Side-chain choices for a nanobody against a DUF4352 protein

An exposed strand beside a hydrophobic patch poses a double chemical problem: a binder must satisfy the backbone's hydrogen-bonding groups while fitting its side chains against the greasy surface next door. Here a nanobody meets such a site on a DUF4352 domain-containing protein from Actinomycetota. All structures and binding outcomes below are computed predictions, and none comes from an experiment.

Target sequence: MAKVQAAILSDVAYIRDGLVYLLAGGINRVTTELPGTLNVALTVMVELEAIEFGQTHQITVKIVHADSATRVGEASGQFHSGDTSKLGPGEPMLLPLVVPLKGINLPMYGPYDIHVSVNGEPQQLLTFRALAPRR

Starting nanobody: EVQLVESGGGQVETGGSLRLSCQASGSTSNGYTMAWFRQRPGKEREFVATISSDGNFITYGSSVKGRFTISRDNAKSTVYLQMNSLKPEDTAVYYCYAERGITESWGQGTQVTVSS

Co-folded model of the target and the binder:
């Protein structure tokens, strides 16, 4: 069924002609004073099999401070395959999605988990750390 | 560069509805991801909803999912935010946002006030 093939945090991400363009990909640290703010783009690459075309799919992104289990943010969305007319018979589609994770309050330093689920199925875990500025 | 003008803000009672509009002008709105953000009193600006340029990917922040609906009409270069079941915590300045590549534009904002 729908499967996440890759997920990455970046400063900027956008999609053009079915391809992802990223700036500063691979973020796993945020240096900030508290209270801090997460302002990133999450890119998720989803593979859809041909039987899944034409369906509405759901994506959920939950952000949790790992040590305290405090949920600090959540985004959810729906997506469709779009135009499949250029695919060969039985050919799967690799569909890039960009989820803006902007304005998310970071109340504590330390590790945060980003849980990505598609159609209710957990698919990816990303992590980042909020760190104090060095003096 | 695209220019964004929001409209449709105002005051409404709890449980009420409002529809925000954002008119894009200047260069074409084609190819832009459009979004709504809001800034509640004393808070940072936060994500509300996005819609991809082709309309095939729509996202919502959890606080508005099921109550708010984003849509776009590319022929009119307009994006909408239908806000239903409004709550006092939805009181904020709502900003339209457009992004294509590294280019981004923000509207001036429109105030939404939800009274008890």
């Amino acid at each position: 069924m729908a499967k996440v093939q890759a997920a990455i945090l970046s400063d900027v991400a956008y999609i053009r002609d079915g391809l992802v363009y990223l700036l500063a990909g691979g973020i796993n640290r945020v240096t900030t004073e508290l209270p801090g703010t997460l302002n990133v783009a999450l890119t998720v690459m989803v593979e859809l099999e041909a039987i899944e075309f034409g369906q509405t799919h759901q994506i959920t992104v939950k952000i949790v401070h790992a040590d305290s289990a405090t949920r600090v943010g959540e985004a959810s969305g729906q997506f469709h395959s779009g135009d499949t007319s250029k695919l060969g018979p039985g050919e799967p589609m690799l569909l890039p999605l960009v989820v803006p994770l902007k304005g998310i309050n970071l109340p504590m330093y330390g590790p945060y988990d980003i849980h990505v689920s598609v159609n209710g199925e957990p698919q990816q875990l990303l992590t980042f750390r909020a760190l104090a500025p060095r003096r | 560069e695209v220019q964004l003008v929001e409209s449709g803000g105002g005051q409404v009672e709890t449980g009420g509805s409002l529809r925000l509009s954002c008119q894009a002008s200047g260069s074409t709105s084609n190819g832009y991801t459009m979004a709504w953000f809001r800034q509640r009193p004393g808070k940072e600006r936060e994500f509300v909803a996005t819609i991809s340029s082709d309309g095939n990917f729509i996202t919502y922040g959890s606080s508005v999912k099921g109550r708010f609906t984003i849509s776009r009409d590319n022929a009119k270069s307009t994006v909408y935010l239908q806000m239903n079941s409004l709550k006092p915590e939805d009181t904020a300045v709502y900003y339209c946002y457009a992004e294509r590549g590294i280019t981004e534009s923000w509207g001036q904002g429109t105030q939404v006030t939800v009274s008890s």

Numbering runs sequentially along each chain, with no antibody scheme. In the starting model, binder residues N56, I58, Y60 and S62, in and just after CDR2, form backbone hydrogen bonds with target H80, Q78, S76 and E74. Each variant is made from, and compared with, the parent sequence, meaning the best design so far.

Q: Binder F57, in CDR2, rests on a hydrophobic patch of target I59, F79, L97, V98 and V99. What does F57I do?

A: Predicted affinity is far lower, and the edit is dropped. No reliable binding arrangement emerges. Isoleucine is still hydrophobic, so its shape, branched close to the backbone, may be the trouble.

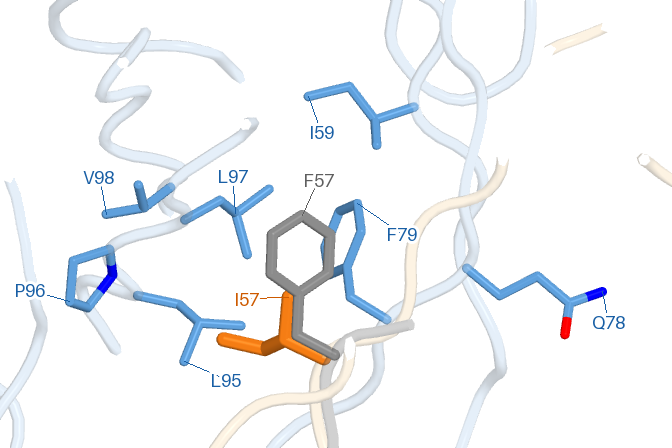
F57I near target I59, F79 and L97, with the old side chain gray, the new one orange and target residues blue. In every panel, a dashed line is a polar contact in that particular model; the text follows the consensus of the predictions, so the two can differ.

Q: What if F57L replaces the same ring on that patch?

A: Predicted affinity is higher, and this variant becomes the parent sequence. L57 contacts target L97 and V99, while binder F47 loses target P100 and binder T59 loses target G77. A gain despite reduced contact suggests that leucine fits more comfortably.

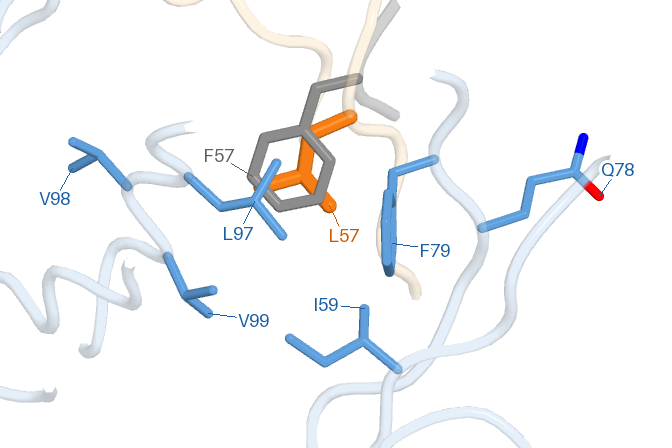
F57L among target I59, F79, L97 and V99.

Q: Binder G31, in CDR1, has no lasting contact with the target. How does G31D fare?

A: It raises predicted affinity and is kept. D31 makes no lasting contact either, although binder T59 now meets target A75 and binder I102 meets target V12. Replacing a flexible glycine might steady the loop, but the contacts offer no direct explanation.

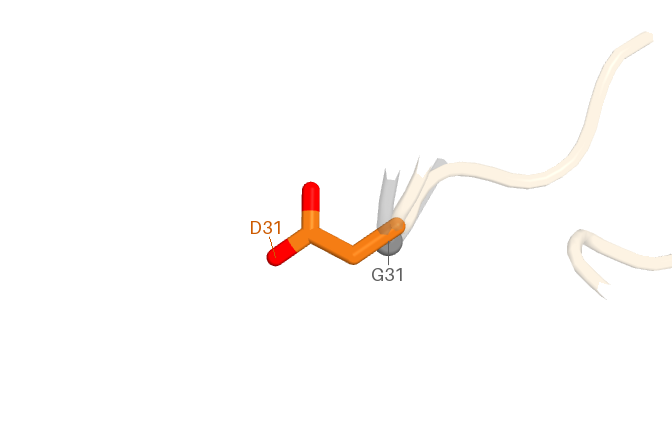
G31D, with no target residue near enough to draw.

Q: Binder L57 now only grazes the hydrophobic patch, and T59 lies against target A75 and S76. What comes of L57K with T59W?

A: The pair gives much lower predicted affinity and is discarded. The model cannot place the nanobody with confidence. A charge on a greasy surface or a bulky ring beside the paired strands could each be responsible.

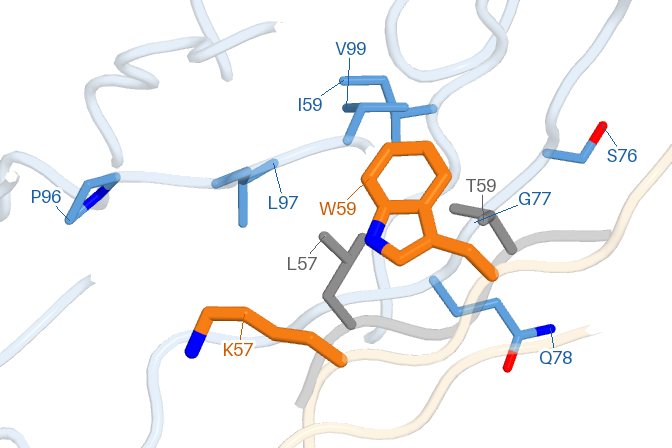
L57K and T59W near target S76, G77, L97 and V99.

Q: Binder N56, in CDR2, bonds backbone to backbone with target H80. What happens with N56Y?

A: Predicted affinity falls steeply, so N56 stays. The tyrosine leans on target H80 and G82, but the backbone bond disappears, as do contacts from binder E44 to target N105 and binder T59 to target S76. The large ring may pry the strands apart.

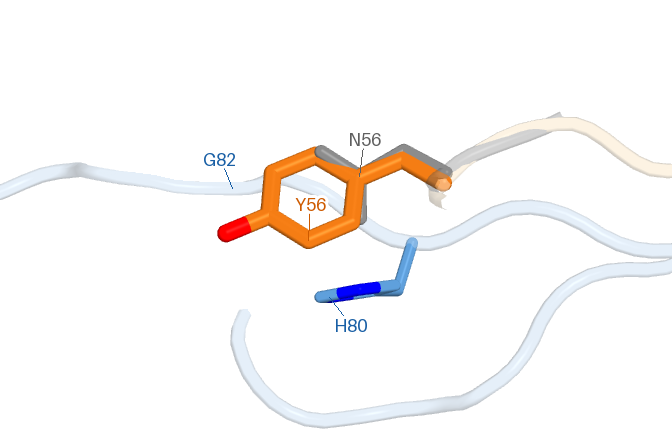
N56Y beside target H80 and G82.

Q: Binder L57 lightly touches target I59, Q78, F79 and L97 through V99. What is the effect of L57Y?

A: Predicted affinity is much lower, and leucine remains. Y57 meets target I59, G77 and V99, and the nanobody shifts. Among other changes, binder D31 gains a salt bridge to target R16 while binder F37 leaves target K102. The long, hydroxyl-tipped ring probably cannot fit the earlier arrangement.

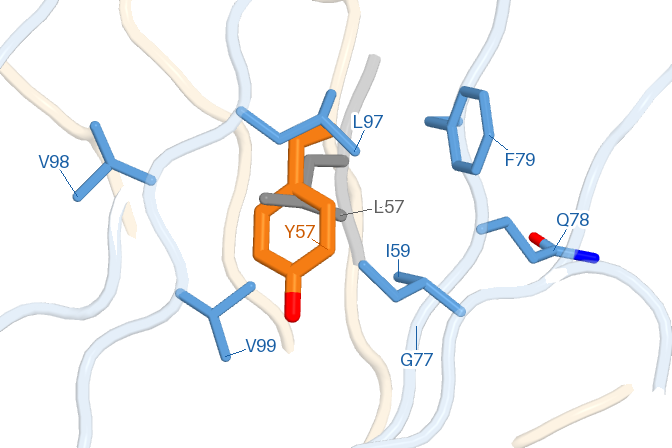
L57Y near target I59, G77 and V99.

Q: And L57V, at the same lightly touching leucine?

A: This variant is set aside with far lower predicted affinity. It has no dependable modelled placement. Valine is shorter than leucine and branches where isoleucine does, which supports the idea that early branching suits this spot poorly.

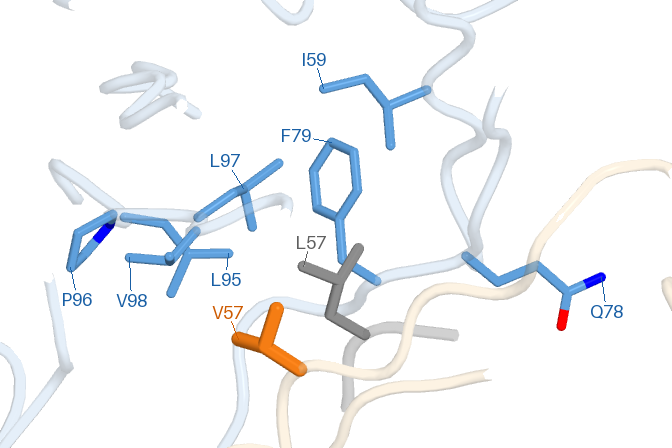
L57V near target I59, F79, L97 and V98.

Q: Binder T50, in CDR2, sits against target P100. What does T50F bring?

A: Higher predicted affinity, and F50 joins the parent sequence. Its partner is still target P100. An aromatic face often stacks well on a proline ring, so the same contact probably becomes a better one.

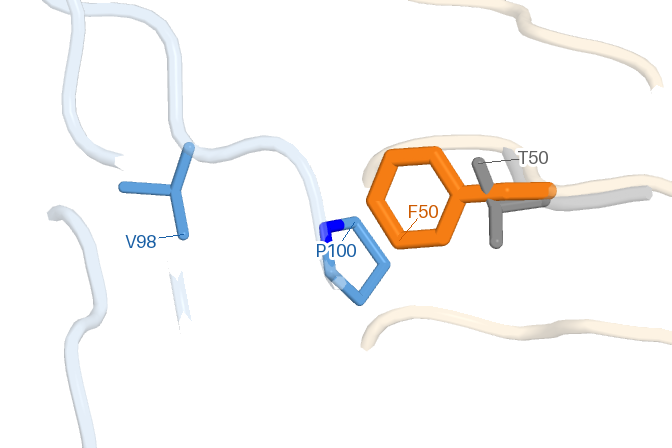
T50F beside target V98 and P100.

Q: Binder E99, in CDR3, brushes target A13 and K102. Does E99D matter?

A: Yes, predicted affinity drops sharply, and E99 is retained. D99 holds no persistent contact. The shorter acid may sit too far from target K102, though such faint contacts hardly explain so large a loss.

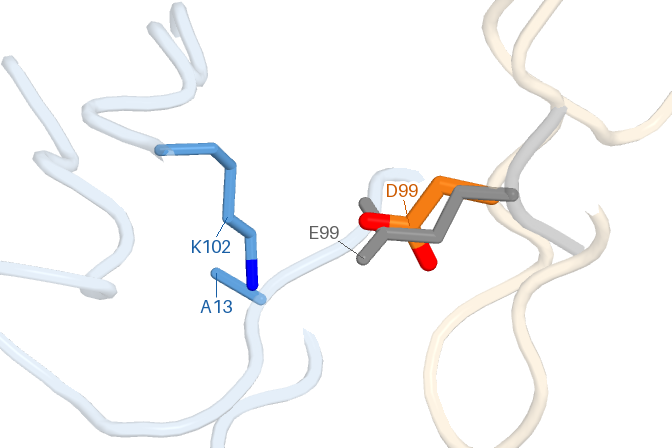
E99D with target A13 and K102.

Q: Binder L57 now rests on target F79 and L97, and E104 in CDR3 forms a salt bridge with target K102. What about L57K with E104D?

A: Predicted affinity is far lower, leaving the parent sequence unchanged. No convincing complex is modelled. Burying lysine is a plausible cause, since both variants carrying it behave this way, but it is never tested alone, and shortening the acid could also break the bridge.

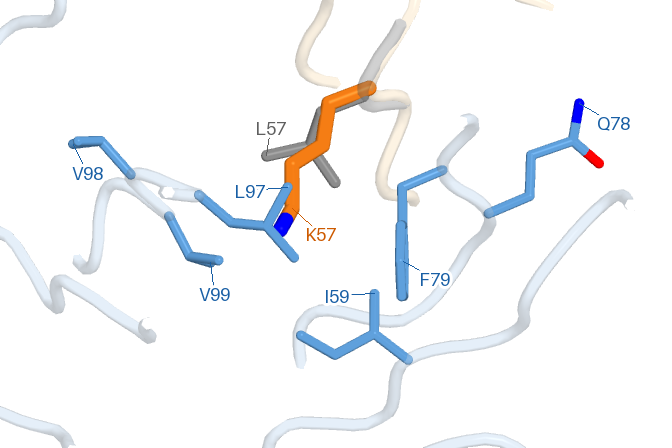
L57K, with the variant laid onto the earlier design's pose, near target F79, L97 and V99.

Q: Binder T59, in CDR2, contacts target A75 and S76. Where does T59N lead?

A: To much lower predicted affinity, so threonine stays. N59 hydrogen-bonds to the backbone of target S76 and touches G77. The nanobody moves, bringing its D31 to target Y14 and R16, while losses include the backbone bond from binder Y60 to target S76. The new amide may compete with the strand pairing.

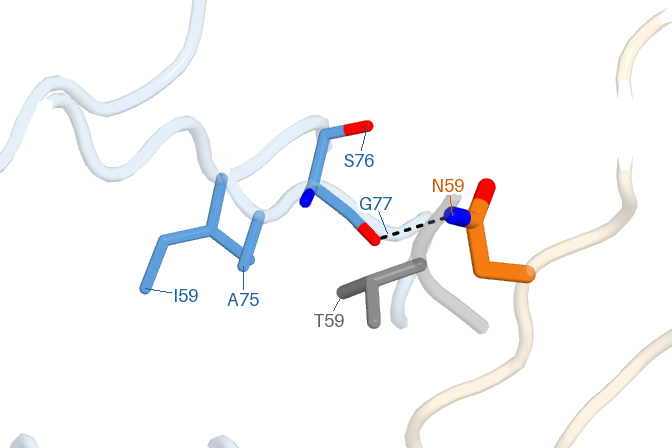
T59N near target A75, S76 and G77.

Q: Binder F50 lies on target P100, and I102 in CDR3 skims target V12, Y14 and L23. How do F50T and I102T fare together?

A: Predicted affinity is lower, and the pair is not kept. T50 still meets target P100, and T102 grazes target V12 and L23. Losing the ring would fit the earlier result at position 50, but this variant does not separate the edits.

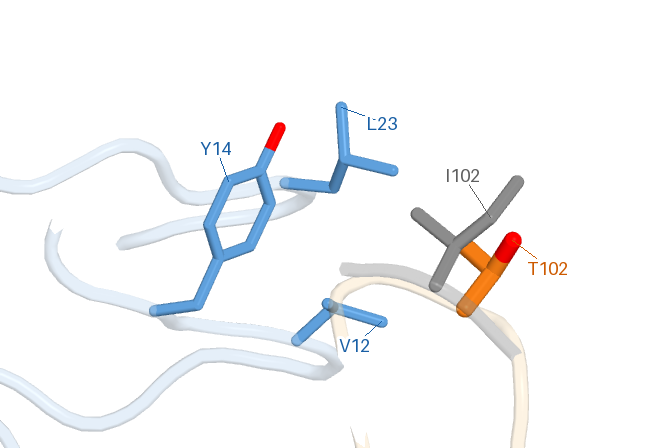
I102T near target V12, Y14 and L23.

Q: With binder L57 against target F79 and L97, what does restoring the original residue through L57F do?

A: It leaves predicted affinity far lower, and L57 stands. The ring again reaches target I59, V98 and V99 as well, and binder T59 trades target A75 for G77. Its bulk may nudge the binder's strand into a less favorable position.

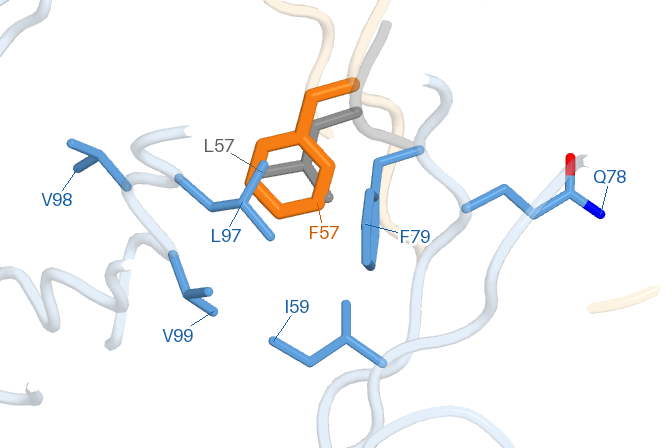
L57F among target I59, F79, L97, V98 and V99.

Q: Binder D54, in CDR2, has no stable target partner, and I102 skims target V12, Y14 and L23. What follows from D54S with I102T?

A: Predicted affinity is higher, and both edits are carried forward. S54 has no stable partner either, and T102 keeps the same light touches. Binder N56 now nestles against target H80 and adds a hydrogen bond to its backbone. Serine may help CDR2 settle, but neither edit can be credited alone.

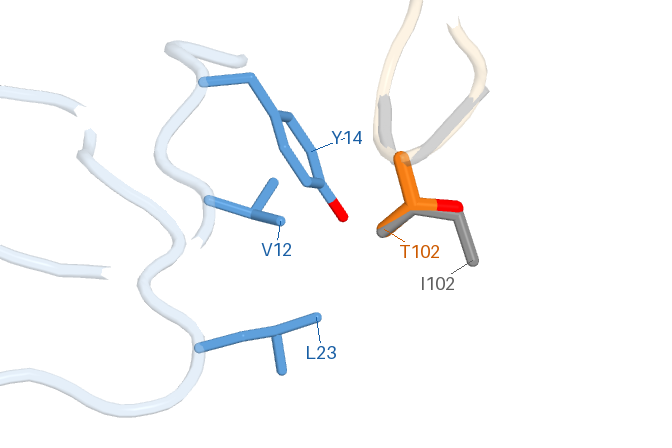
I102T beside target V12, Y14 and L23.

Q: Binder N56 holds target H80 in this way, while Y97 in CDR3 lies against target K102. What do N56H and Y97W do together?

A: Predicted affinity is much lower, so neither is adopted. H56 keeps the backbone pairing and packing with target H80 but loses the added hydrogen bond, and W97 still touches target K102. The lost bond, tryptophan's bulk or both may be responsible.

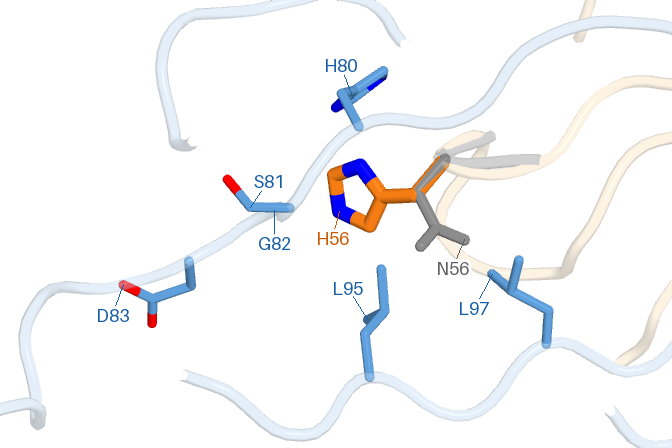
N56H near target H80, S81 and G82.

The best design overall carries G31D, T50F, D54S, F57L and I102T. Its predicted affinity is far higher than the starting nanobody's, and its interface is modelled with confidence.

Final sequence: EVQLVESGGGQVETGGSLRLSCQASGSTSNDYTMAWFRQRPGKEREFVAFISSSGNLITYGSSVKGRFTISRDNAKSTVYLQMNSLKPEDTAVYYCYAERGTTESWGQGTQVTVSS

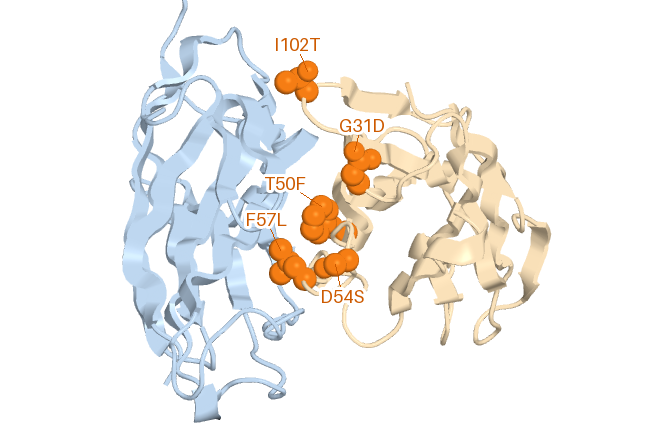
The final complex, with the target pale blue, the binder pale orange and side chains that differ from the start as orange spheres.

For this target, the predictions favor intact backbone pairing from binder N56, I58 and Y60 to target H80, Q78 and S76. Along that stretch they prefer asparagine at 56, leucine at 57 against target F79 and L97, and threonine at 59 against target A75 and S76. They also favor an aromatic ring at binder position 50 on target P100, and glutamate over aspartate at 99. Target K102 is held by the binder's aromatic F37 and Y97 and acidic E104. Binder D31, and S54 together with T102, seem to help indirectly.

The predictions argue against early-branching, aromatic and probably charged side chains at binder position 57, and against edits at 56 or 59 that disturb the paired backbones. Here a side chain that fits beside the strand pairing tends to be favored over one that simply touches more of the target.